Substitutions in a nanobody modelled against a GNAT acetyltransferase domain

Target, an acetyltransferase (GNAT) domain-containing protein from Desulfocapsaceae: MESSVVIRRANPAEHELLTIISFRSKSYWSYPDNYFQVWQKELTITADYIEQNEVFVCEMKQTAIAYYSLVQLAQDLLYSGARLEAGLWLDHMFVLPEFIGQGVGRLLFRHCKNRLSERGVISLNILADPNALGFYQKMGCEKHGLFPSSIPGRTTPRLTYRPSCDSHY

Starting nanobody (VHH): QVQLAESGGGLVQPGGSLRLSCSASGGKLIFHRLGWYRQAPGKQRELVASILSFLNGGTNYADSVKGRFTISRDNVEKRVYLEMNNLKPEDTAVYYCNALNGSDEYWGQGTQVTVSS

The two are predicted to dock like this:
Amino acid sequence: MESSVVIRRANPAEHELLTIISFRSKSYWSYPDNYFQVWQKELTITADYIEQNEVFVCEMKQTAIAYYSLVQLAQDLLYSGARLEAGLWLDHMFVLPEFIGQGVGRLLFRHCKNRLSERGVISLNILADPNALGFYQKMGCEKHGLFPSSIPGRTTPRLTYRPSCDSHY
Amino acid sequence: QVQLAESGGGLVQPGGSLRLSCSASGGKLIFHRLGWYRQAPGKQRELVASILSFLNGGTNYADSVKGRFTISRDNVEKRVYLEMNNLKPEDTAVYYCNALNGSDEYWGQGTQVTVSS
């Protein structure tokens, strides 16, 4: 029963709300407090970020409960001995803790897949929170390696989603 | 019209600390990568540290500064910082702020860091 759930473009004025969702979602996992000192700036969403990227909010009963964002990288970046390929990147996907495990992430990813089709995108790139690796693999993403985190000594899984491959695997 | 301005350079004794700051102005600014480069006299400009503004803010450091320098950013104030600790004479250089917005690349004018007894 999804009649009360709406996914829409974020309004730039909602940047503080999306910041709250980001912090609360990340806090669901038992990370050390000092990680959040590092992440404070990283997880802060600005109006400019919403305006210049594709950001989608999931509402239930007119209340925002989750969001995701897509960022276009115009050229390859060399970073820490690795290459971040030009193309479309899933930057954030956050669900409020109260709604984790209730299929909201799947709804967001389905919306994202429809958006890829609308844009004619053949490959989506992701650097996933390690706690979310299993989720993305269930959604049809393929792991290609590891990438350095903003936390020293920690890495994040590098994933790709390819719509054409999803149809028969 | 985007302008980058560095501050925080100066003279410090070996083992000392400095904090560099870079501010951006002019227009709407989303940068995909921000960084610090340095150039010592007679040497090529080299990467010191960089940070992504997306993908959980991944950082990259030159081997010579790992464990001593920390890059960070403030999306609200549109600033990037370089905390430099345990400075050595070989860290003496002009430090440049660098920013990438899609295919556009921006450079500051540089700030001198001198590590000398």

All structures and outcomes described here were computed, and none was measured. Numbering is sequential along each chain rather than by an antibody scheme.

In the starting model, the binder's CDR2 lay against a largely hydrophobic surface formed by target strand residues V71, L73, Y79, L84, W89, D91 and L127, with target E42 and S150 nearby. CDR1 met a helix carrying target D48, Y49, E51 and Q52, and CDR3 reached target Q75 and L77. The framework added salt bridges to target K41 and D48. Each mutant was built on, and compared with, the best design so far, called the template.

1. K28->M/I51->R/F54->L. Binder K28 formed a salt bridge with target E51, I51 had no steady contact, and F54 packed against target V71, L73, W89 and D91. Predicted affinity decreased. The mutant could not be placed reliably on the target. Losing the salt bridge or the aromatic ring may have mattered, as may putting a charge at the normally inward-facing position 51.

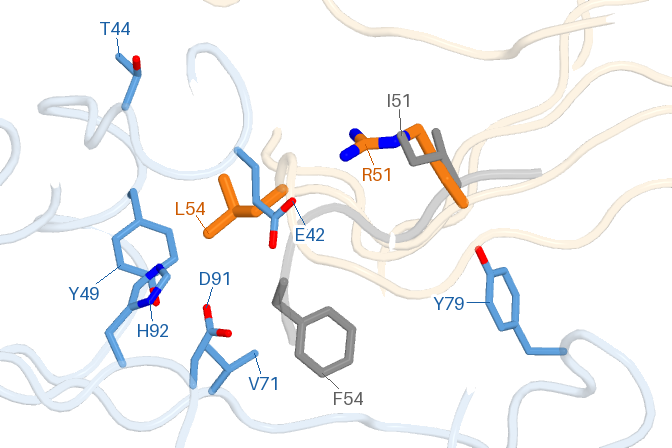
F54->L and I51->R near target Y49, V71, Y79 and D91, with old side chains gray, new ones orange and target residues blue. Each close-up shows one of several predicted models, with close polar atoms joined by dashes; the text counts only contacts that most of the models share.

2. L29->F/F54->H/N56->L. In the template, L29 grazed target Q52, F54 lay against the strands around target W89, and the N56 backbone hydrogen-bonded to target S150. The combination lowered predicted affinity and left the binding mode uncertain. Histidine is smaller and more polar than phenylalanine and may have suited the strands poorly, although its effect was not isolated.

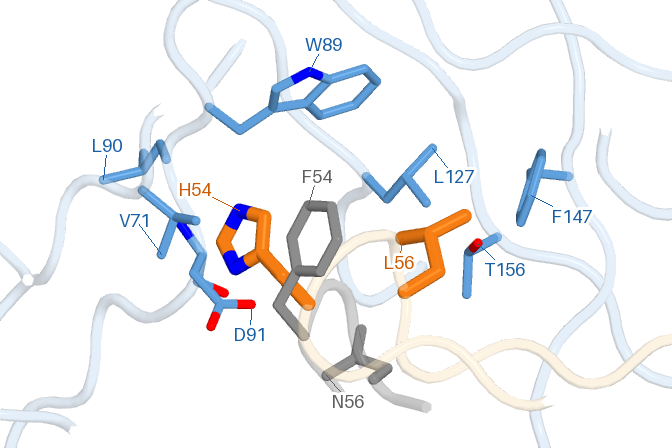
F54->H and N56->L beside target V71, W89, D91 and L127.

3. I30->T/N56->E/G58->L. Binder I30 rested on target D48, Y49 and Q52, N56 bonded through its backbone to target S150, and G58 only brushed target Y79 and S150. Predicted affinity increased, and this mutant became the template. T30 hydrogen-bonded to the backbone of target D48 and Y49. E56 formed a salt bridge with target R154 and hydrogen bonds with target E42, S149 and S150. L58 packed against target Y79, F147 and S149, plausibly filling space that glycine had left empty. These gains apparently outweighed lost packing on target L73, L77 and S80, but could not be ranked individually.

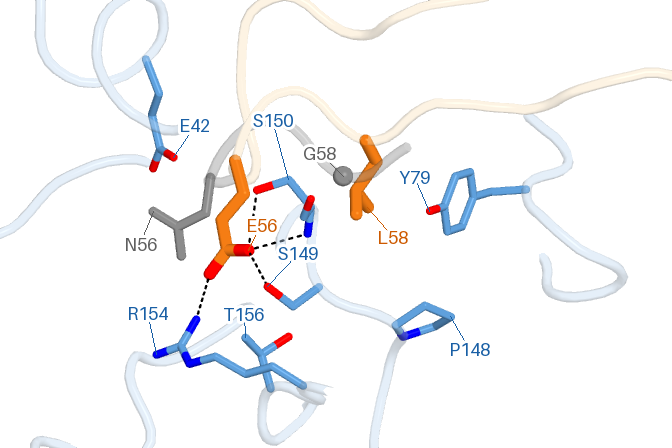
N56->E and G58->L with target E42, Y79, S149, S150 and R154.

4. G57->D/L58->Y. Binder G57 made marginal contact with target S150, while L58 sat against target Y79, F147 and S149. There was a large decrease in predicted affinity, and no reliable complex emerged. The turn may need the backbone freedom of glycine, or tyrosine may be too large for the space leucine occupied.

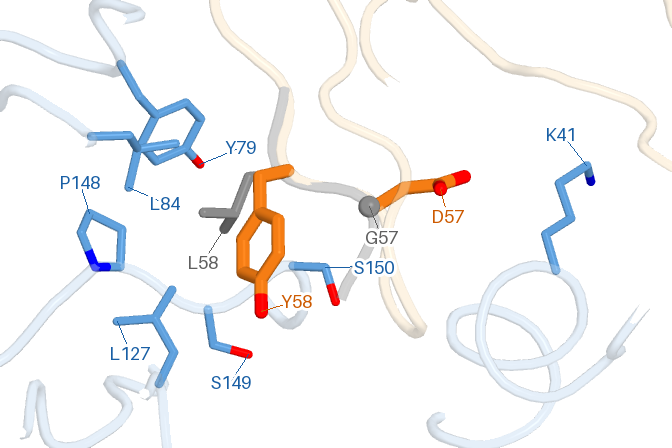
L58->Y and G57->D near target Y79, P148, S149 and S150.

5. L29->R/L55->S. The backbone of binder L29 hydrogen-bonded to target D48. L55 packed against target L84, W89 and L127, and its backbone bonded to target D91. Predicted affinity fell sharply, with no dependable placement of the binder. Serine would leave that hydrophobic patch largely uncovered, and arginine might also have disturbed CDR1.

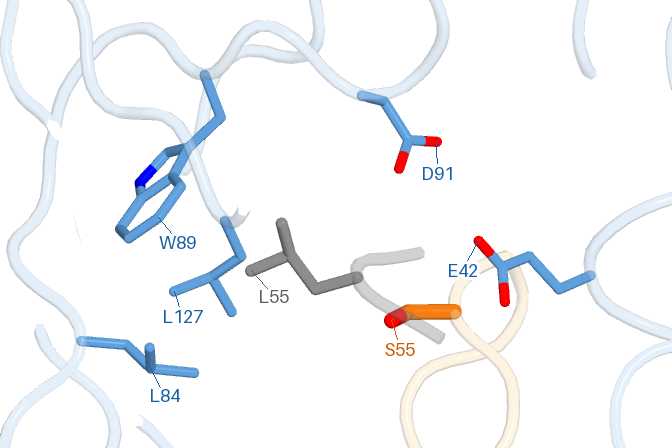
L55->S facing target L84, W89, D91 and L127.

6. L55->I/T59->M. Binder L55 covered target L84, W89 and L127, whereas T59 was only lightly in contact with target Y79 and S80. A steep decrease in predicted affinity followed, and the pose was unresolved. Isoleucine is as hydrophobic as leucine but branches nearer the backbone, so shape may matter at 55. Methionine at 59 could also have been responsible.

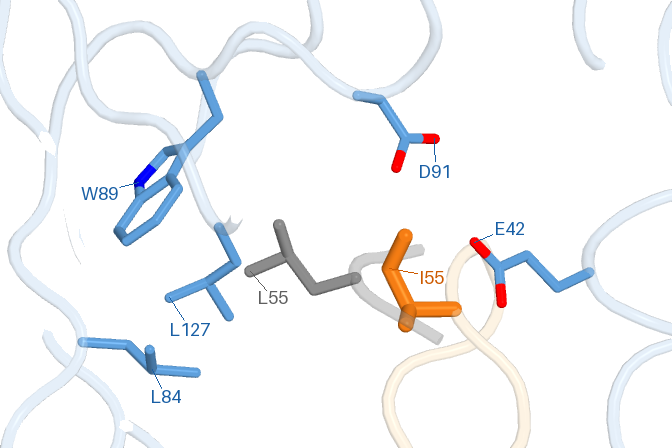
L55->I with target L84, W89, D91 and L127.

7. L29->Y/R33->K/T59->L. Here the original residues supplied a backbone hydrogen bond to target D48 (L29), packing on target L77 (R33) and slight contact with target Y79 and S80 (T59). Predicted affinity was much lower, and the model did not settle on a complex. These modest contacts did not explain a change of that size.

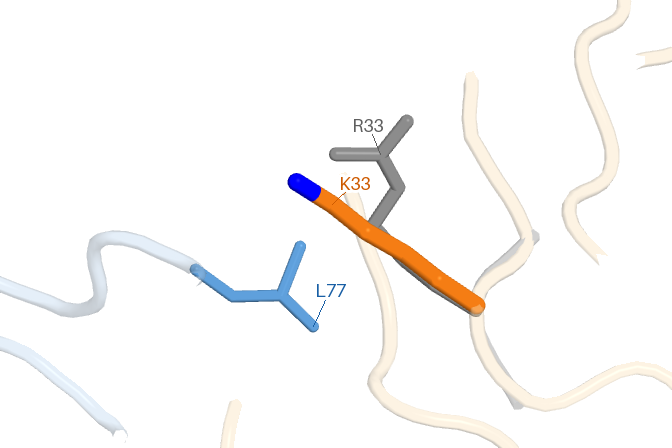
R33->K next to target L77.

8. K28->Y/L58->Y. Binder K28 lay against target E51 and paired with its charge, and L58 contacted target Y79, F147 and S149. The mutant showed a large drop in predicted affinity and had no trustworthy pose. As in mutant 4, tyrosine at 58 may have crowded the target, though again it was not the only substitution.

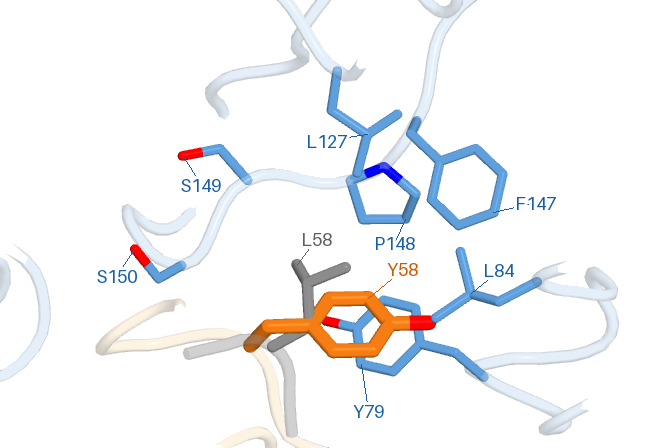
L58->Y among target Y79, F147, P148 and S149.

9. L55->A/L58->I/S103->K. The two binder leucines covered the surfaces around target W89 and F147, respectively, and S103 grazed target A74. Predicted affinity decreased, and the binder's position became uncertain. Shortening one leucine and reshaping the other probably loosened the hydrophobic packing of CDR2.

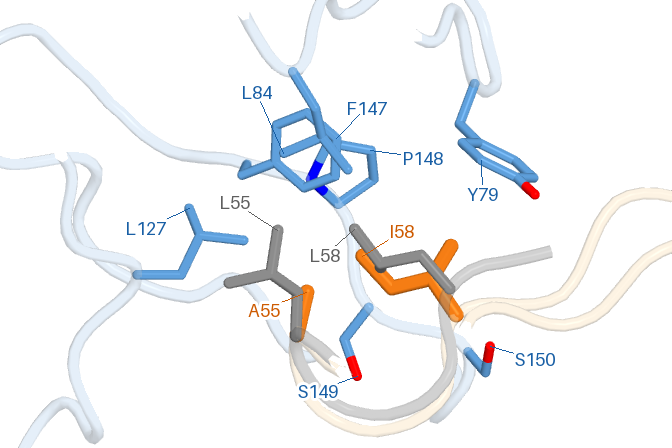
L58->I and L55->A near target Y79, L84, L127 and F147.

10. H32->Y/E56->V. Binder H32 skimmed target N53, V71 and Q72, while E56 held its polar contacts with target E42, S149, S150 and R154. The pair greatly reduced predicted affinity and yielded no reliable pose. Valine may have fitted poorly among these polar groups or strained the turn, and tyrosine may have needed more room than position 32 offered.

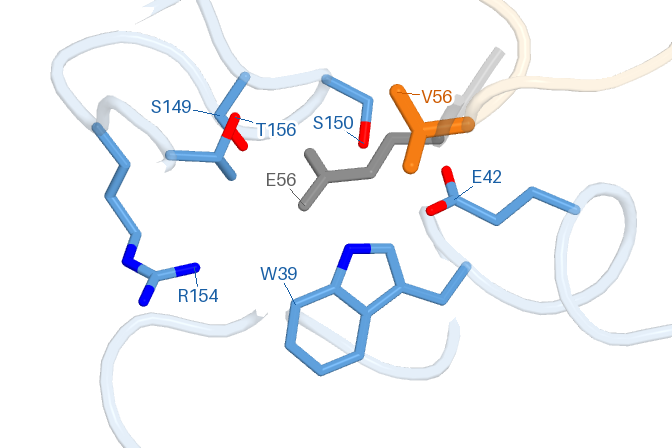
E56->V with target E42, S149, S150 and R154.

11. F54->N/E56->W. The F54 ring packed against target V71, L73, W89 and D91, and E56 sat between target E42 and R154. Predicted affinity decreased markedly, leaving the complex undefined. The likely problem was a small polar residue on a hydrophobic surface, a bulky ring in a polar site, or both.

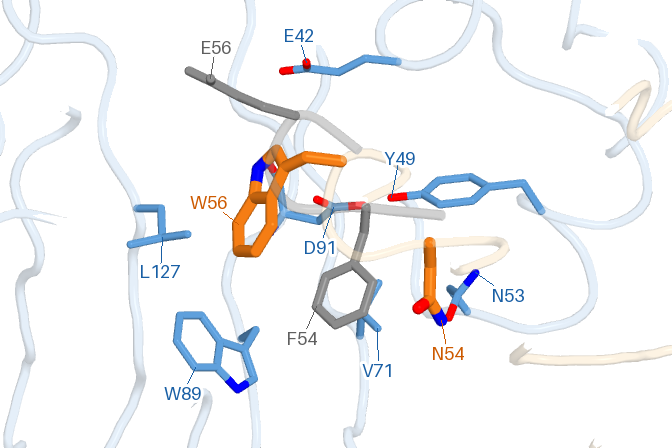
E56->W and F54->N near target E42, V71, W89 and D91.

12. T30->P/L55->S. Binder T30 hydrogen-bonded to the backbone of target D48 and Y49 and packed on target D48 and Q52. L55 occupied the patch at target L84, W89 and L127. The result was a large decrease in predicted affinity, without a credible pose. Serine at 55 recurred from mutant 5, but proline could itself have distorted CDR1.

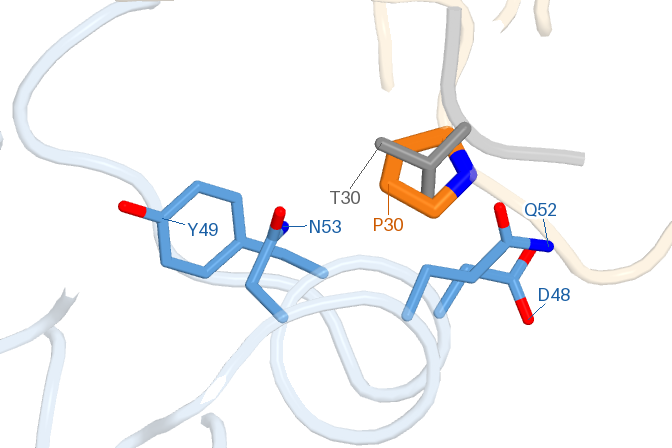
T30->P beside target D48, Y49, Q52 and N53.

13. L55->M/L100->F. Binder L55 lay on target L84, W89 and L127, and L100 in CDR3 rested on target Q75. Predicted affinity went down, and no placement was well supported. Methionine keeps the hydrophobic character of leucine but is more flexible, while phenylalanine adds bulk to CDR3. The contacts did not show which mattered.

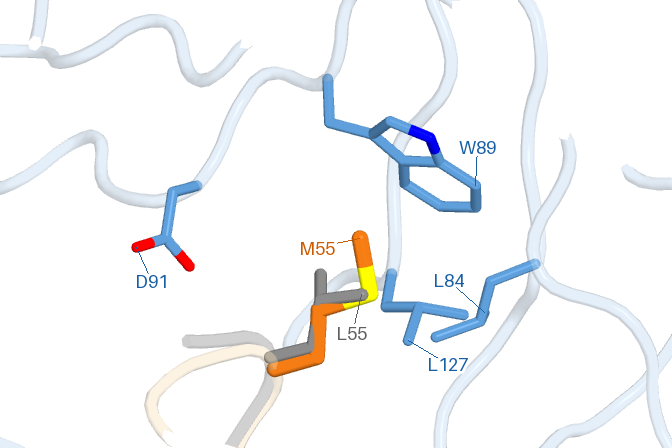
L55->M against target L84, W89, D91 and L127.

14. K28->R/E56->G. Both original residues formed salt bridges, K28 with target E51 and E56 with target R154, and E56 also hydrogen-bonded to target E42, S149 and S150. Predicted affinity was essentially unchanged, and the template was retained. R28 only brushed target D48, E51 and Q52, G56 scarcely reached target E42 and S150, and binder R33 lost its packing on target L77. Neither salt bridge therefore appeared essential, perhaps because exposed charges interact nearly as well with water. The decreases in mutants 10 and 11 more likely reflected the incoming side chains or the accompanying substitutions than the loss of glutamate.

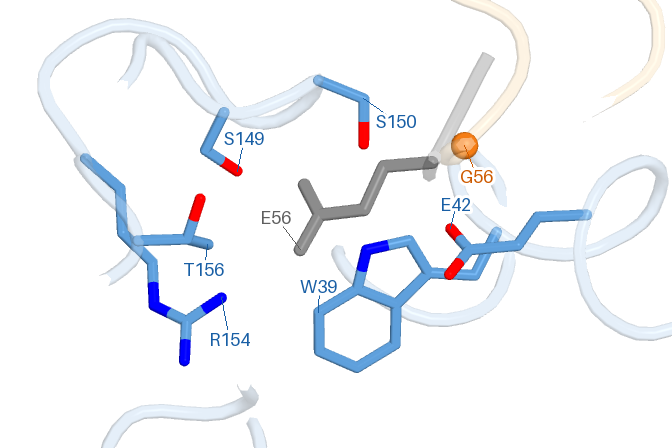
E56->G with target E42, S149, S150 and R154.

15. T30->F/S103->T. Binder T30 bonded to the helix backbone at target D48 and Y49 and packed on target D48 and Q52, and S103 lightly touched target A74. Predicted affinity increased substantially, making this mutant the new template. F30 packed against target D48, Y49, Q52 and N53, and its backbone bonded to target Q52. New hydrogen bonds also linked binder L29 to target Q52, H32 to the target Q72 backbone and G57 to target E42, while one from binder R73 to target K41 disappeared. T103 only grazed target A74 and Q75, so broader coverage of the helix by the ring was the likelier cause, though it was not tested alone.

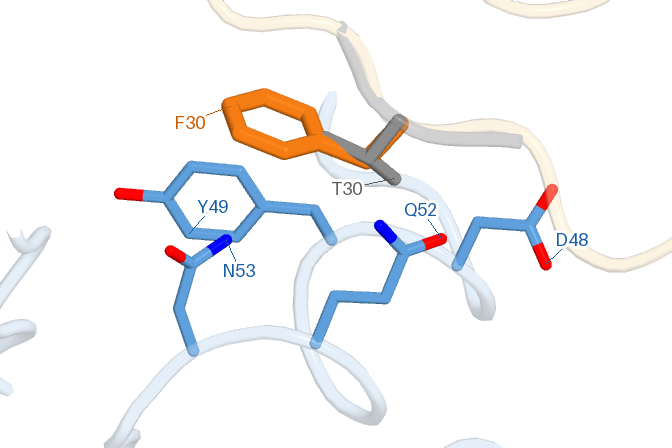
T30->F at target D48, Y49, Q52 and N53.

16. K28->N/N101->K. In this template, K28 made only glancing contact with target D48, E51 and Q52, as did N101 with target Q52. An increase in predicted affinity resulted, and both substitutions were carried forward. N28 hydrogen-bonded to target E51 and the target D48 backbone and packed on target D48 and Q52. K101 hydrogen-bonded to target Q52. The shorter amide and longer lysine may each have better matched its distance from the helix, offsetting the loss of backbone bonds from binder L29 and F30 to target Q52 and from G57 to target E42.

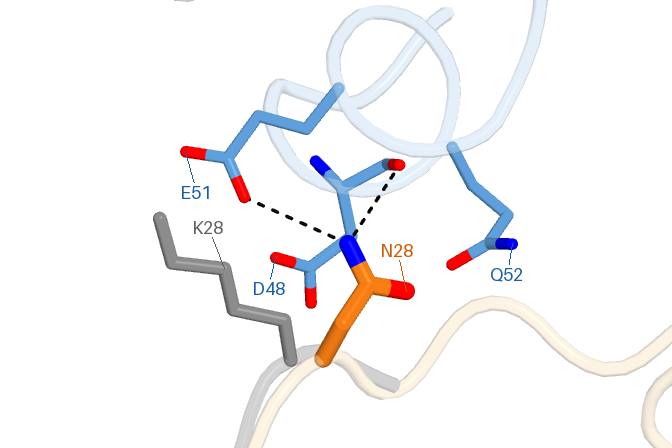
K28->N beside target D48, E51 and Q52.

17. L55->M/G102->L. Binder L55 packed on target L84, W89 and L127 with a backbone bond to target D91, and G102 skimmed target A74 and Q75. Predicted affinity decreased, so the template stood. M55 kept the same contacts and L102 packed against target Q72 and A74, while binder F30 lost its packing on target N53. The contacts did not clearly explain the decrease. A looser methionine fit or a stiffer CDR3 was possible.

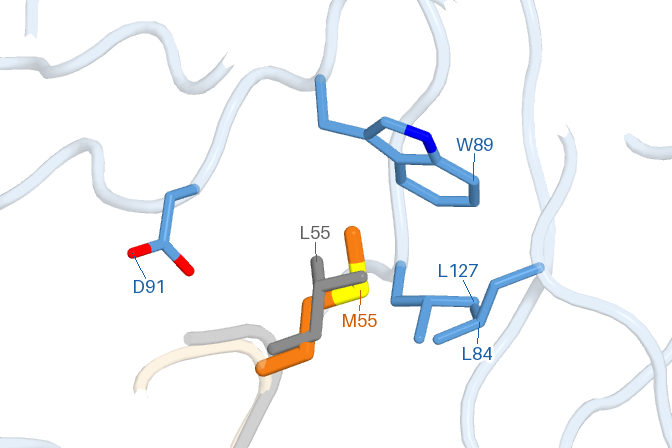
L55->M with target L84, W89, D91 and L127.

The best design overall was mutant 16, which differed from the start by K28->N/I30->F/N56->E/G58->L/N101->K/S103->T. Its predicted affinity was far higher, and its interface was modelled with confidence.

Final nanobody: QVQLAESGGGLVQPGGSLRLSCSASGGNLFFHRLGWYRQAPGKQRELVASILSFLEGLTNYADSVKGRFTISRDNVEKRVYLEMNNLKPEDTAVYYCNALKGTDEYWGQGTQVTVSS

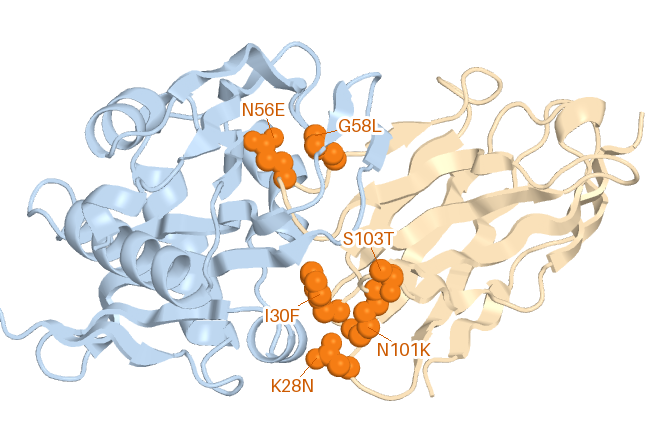
The whole final complex, with the target pale blue, the binder pale orange and side chains that differ from the start as orange spheres.

For this target, the predictions favored a hydrophobic CDR2: binder F54 on target V71, L73 and W89, L55 on target L84, W89 and L127, and L58 on target Y79 and F147. Every mutant that replaced one of these residues had lower predicted affinity, although each also carried other substitutions. Binder E56 complemented target S149, S150 and R154, but glycine was tolerated.

At the target D48 to Q52 helix, the predictions favored an aromatic ring at binder position 30, supported by hydrogen bonds from a short amide at 28 and a lysine at 101. The framework contributed a salt bridge from binder K78 to target D48 and packing of N60 on target Y79.

The predictions argued against shrinking, reshaping or adding polarity to binder F54 and L55, against tyrosine or isoleucine at 58, and against hydrophobic side chains at 56. More tentatively, they favored leaving binder L29, G57 and T59 alone. Close hydrophobic fit appeared to matter more than exposed salt bridges.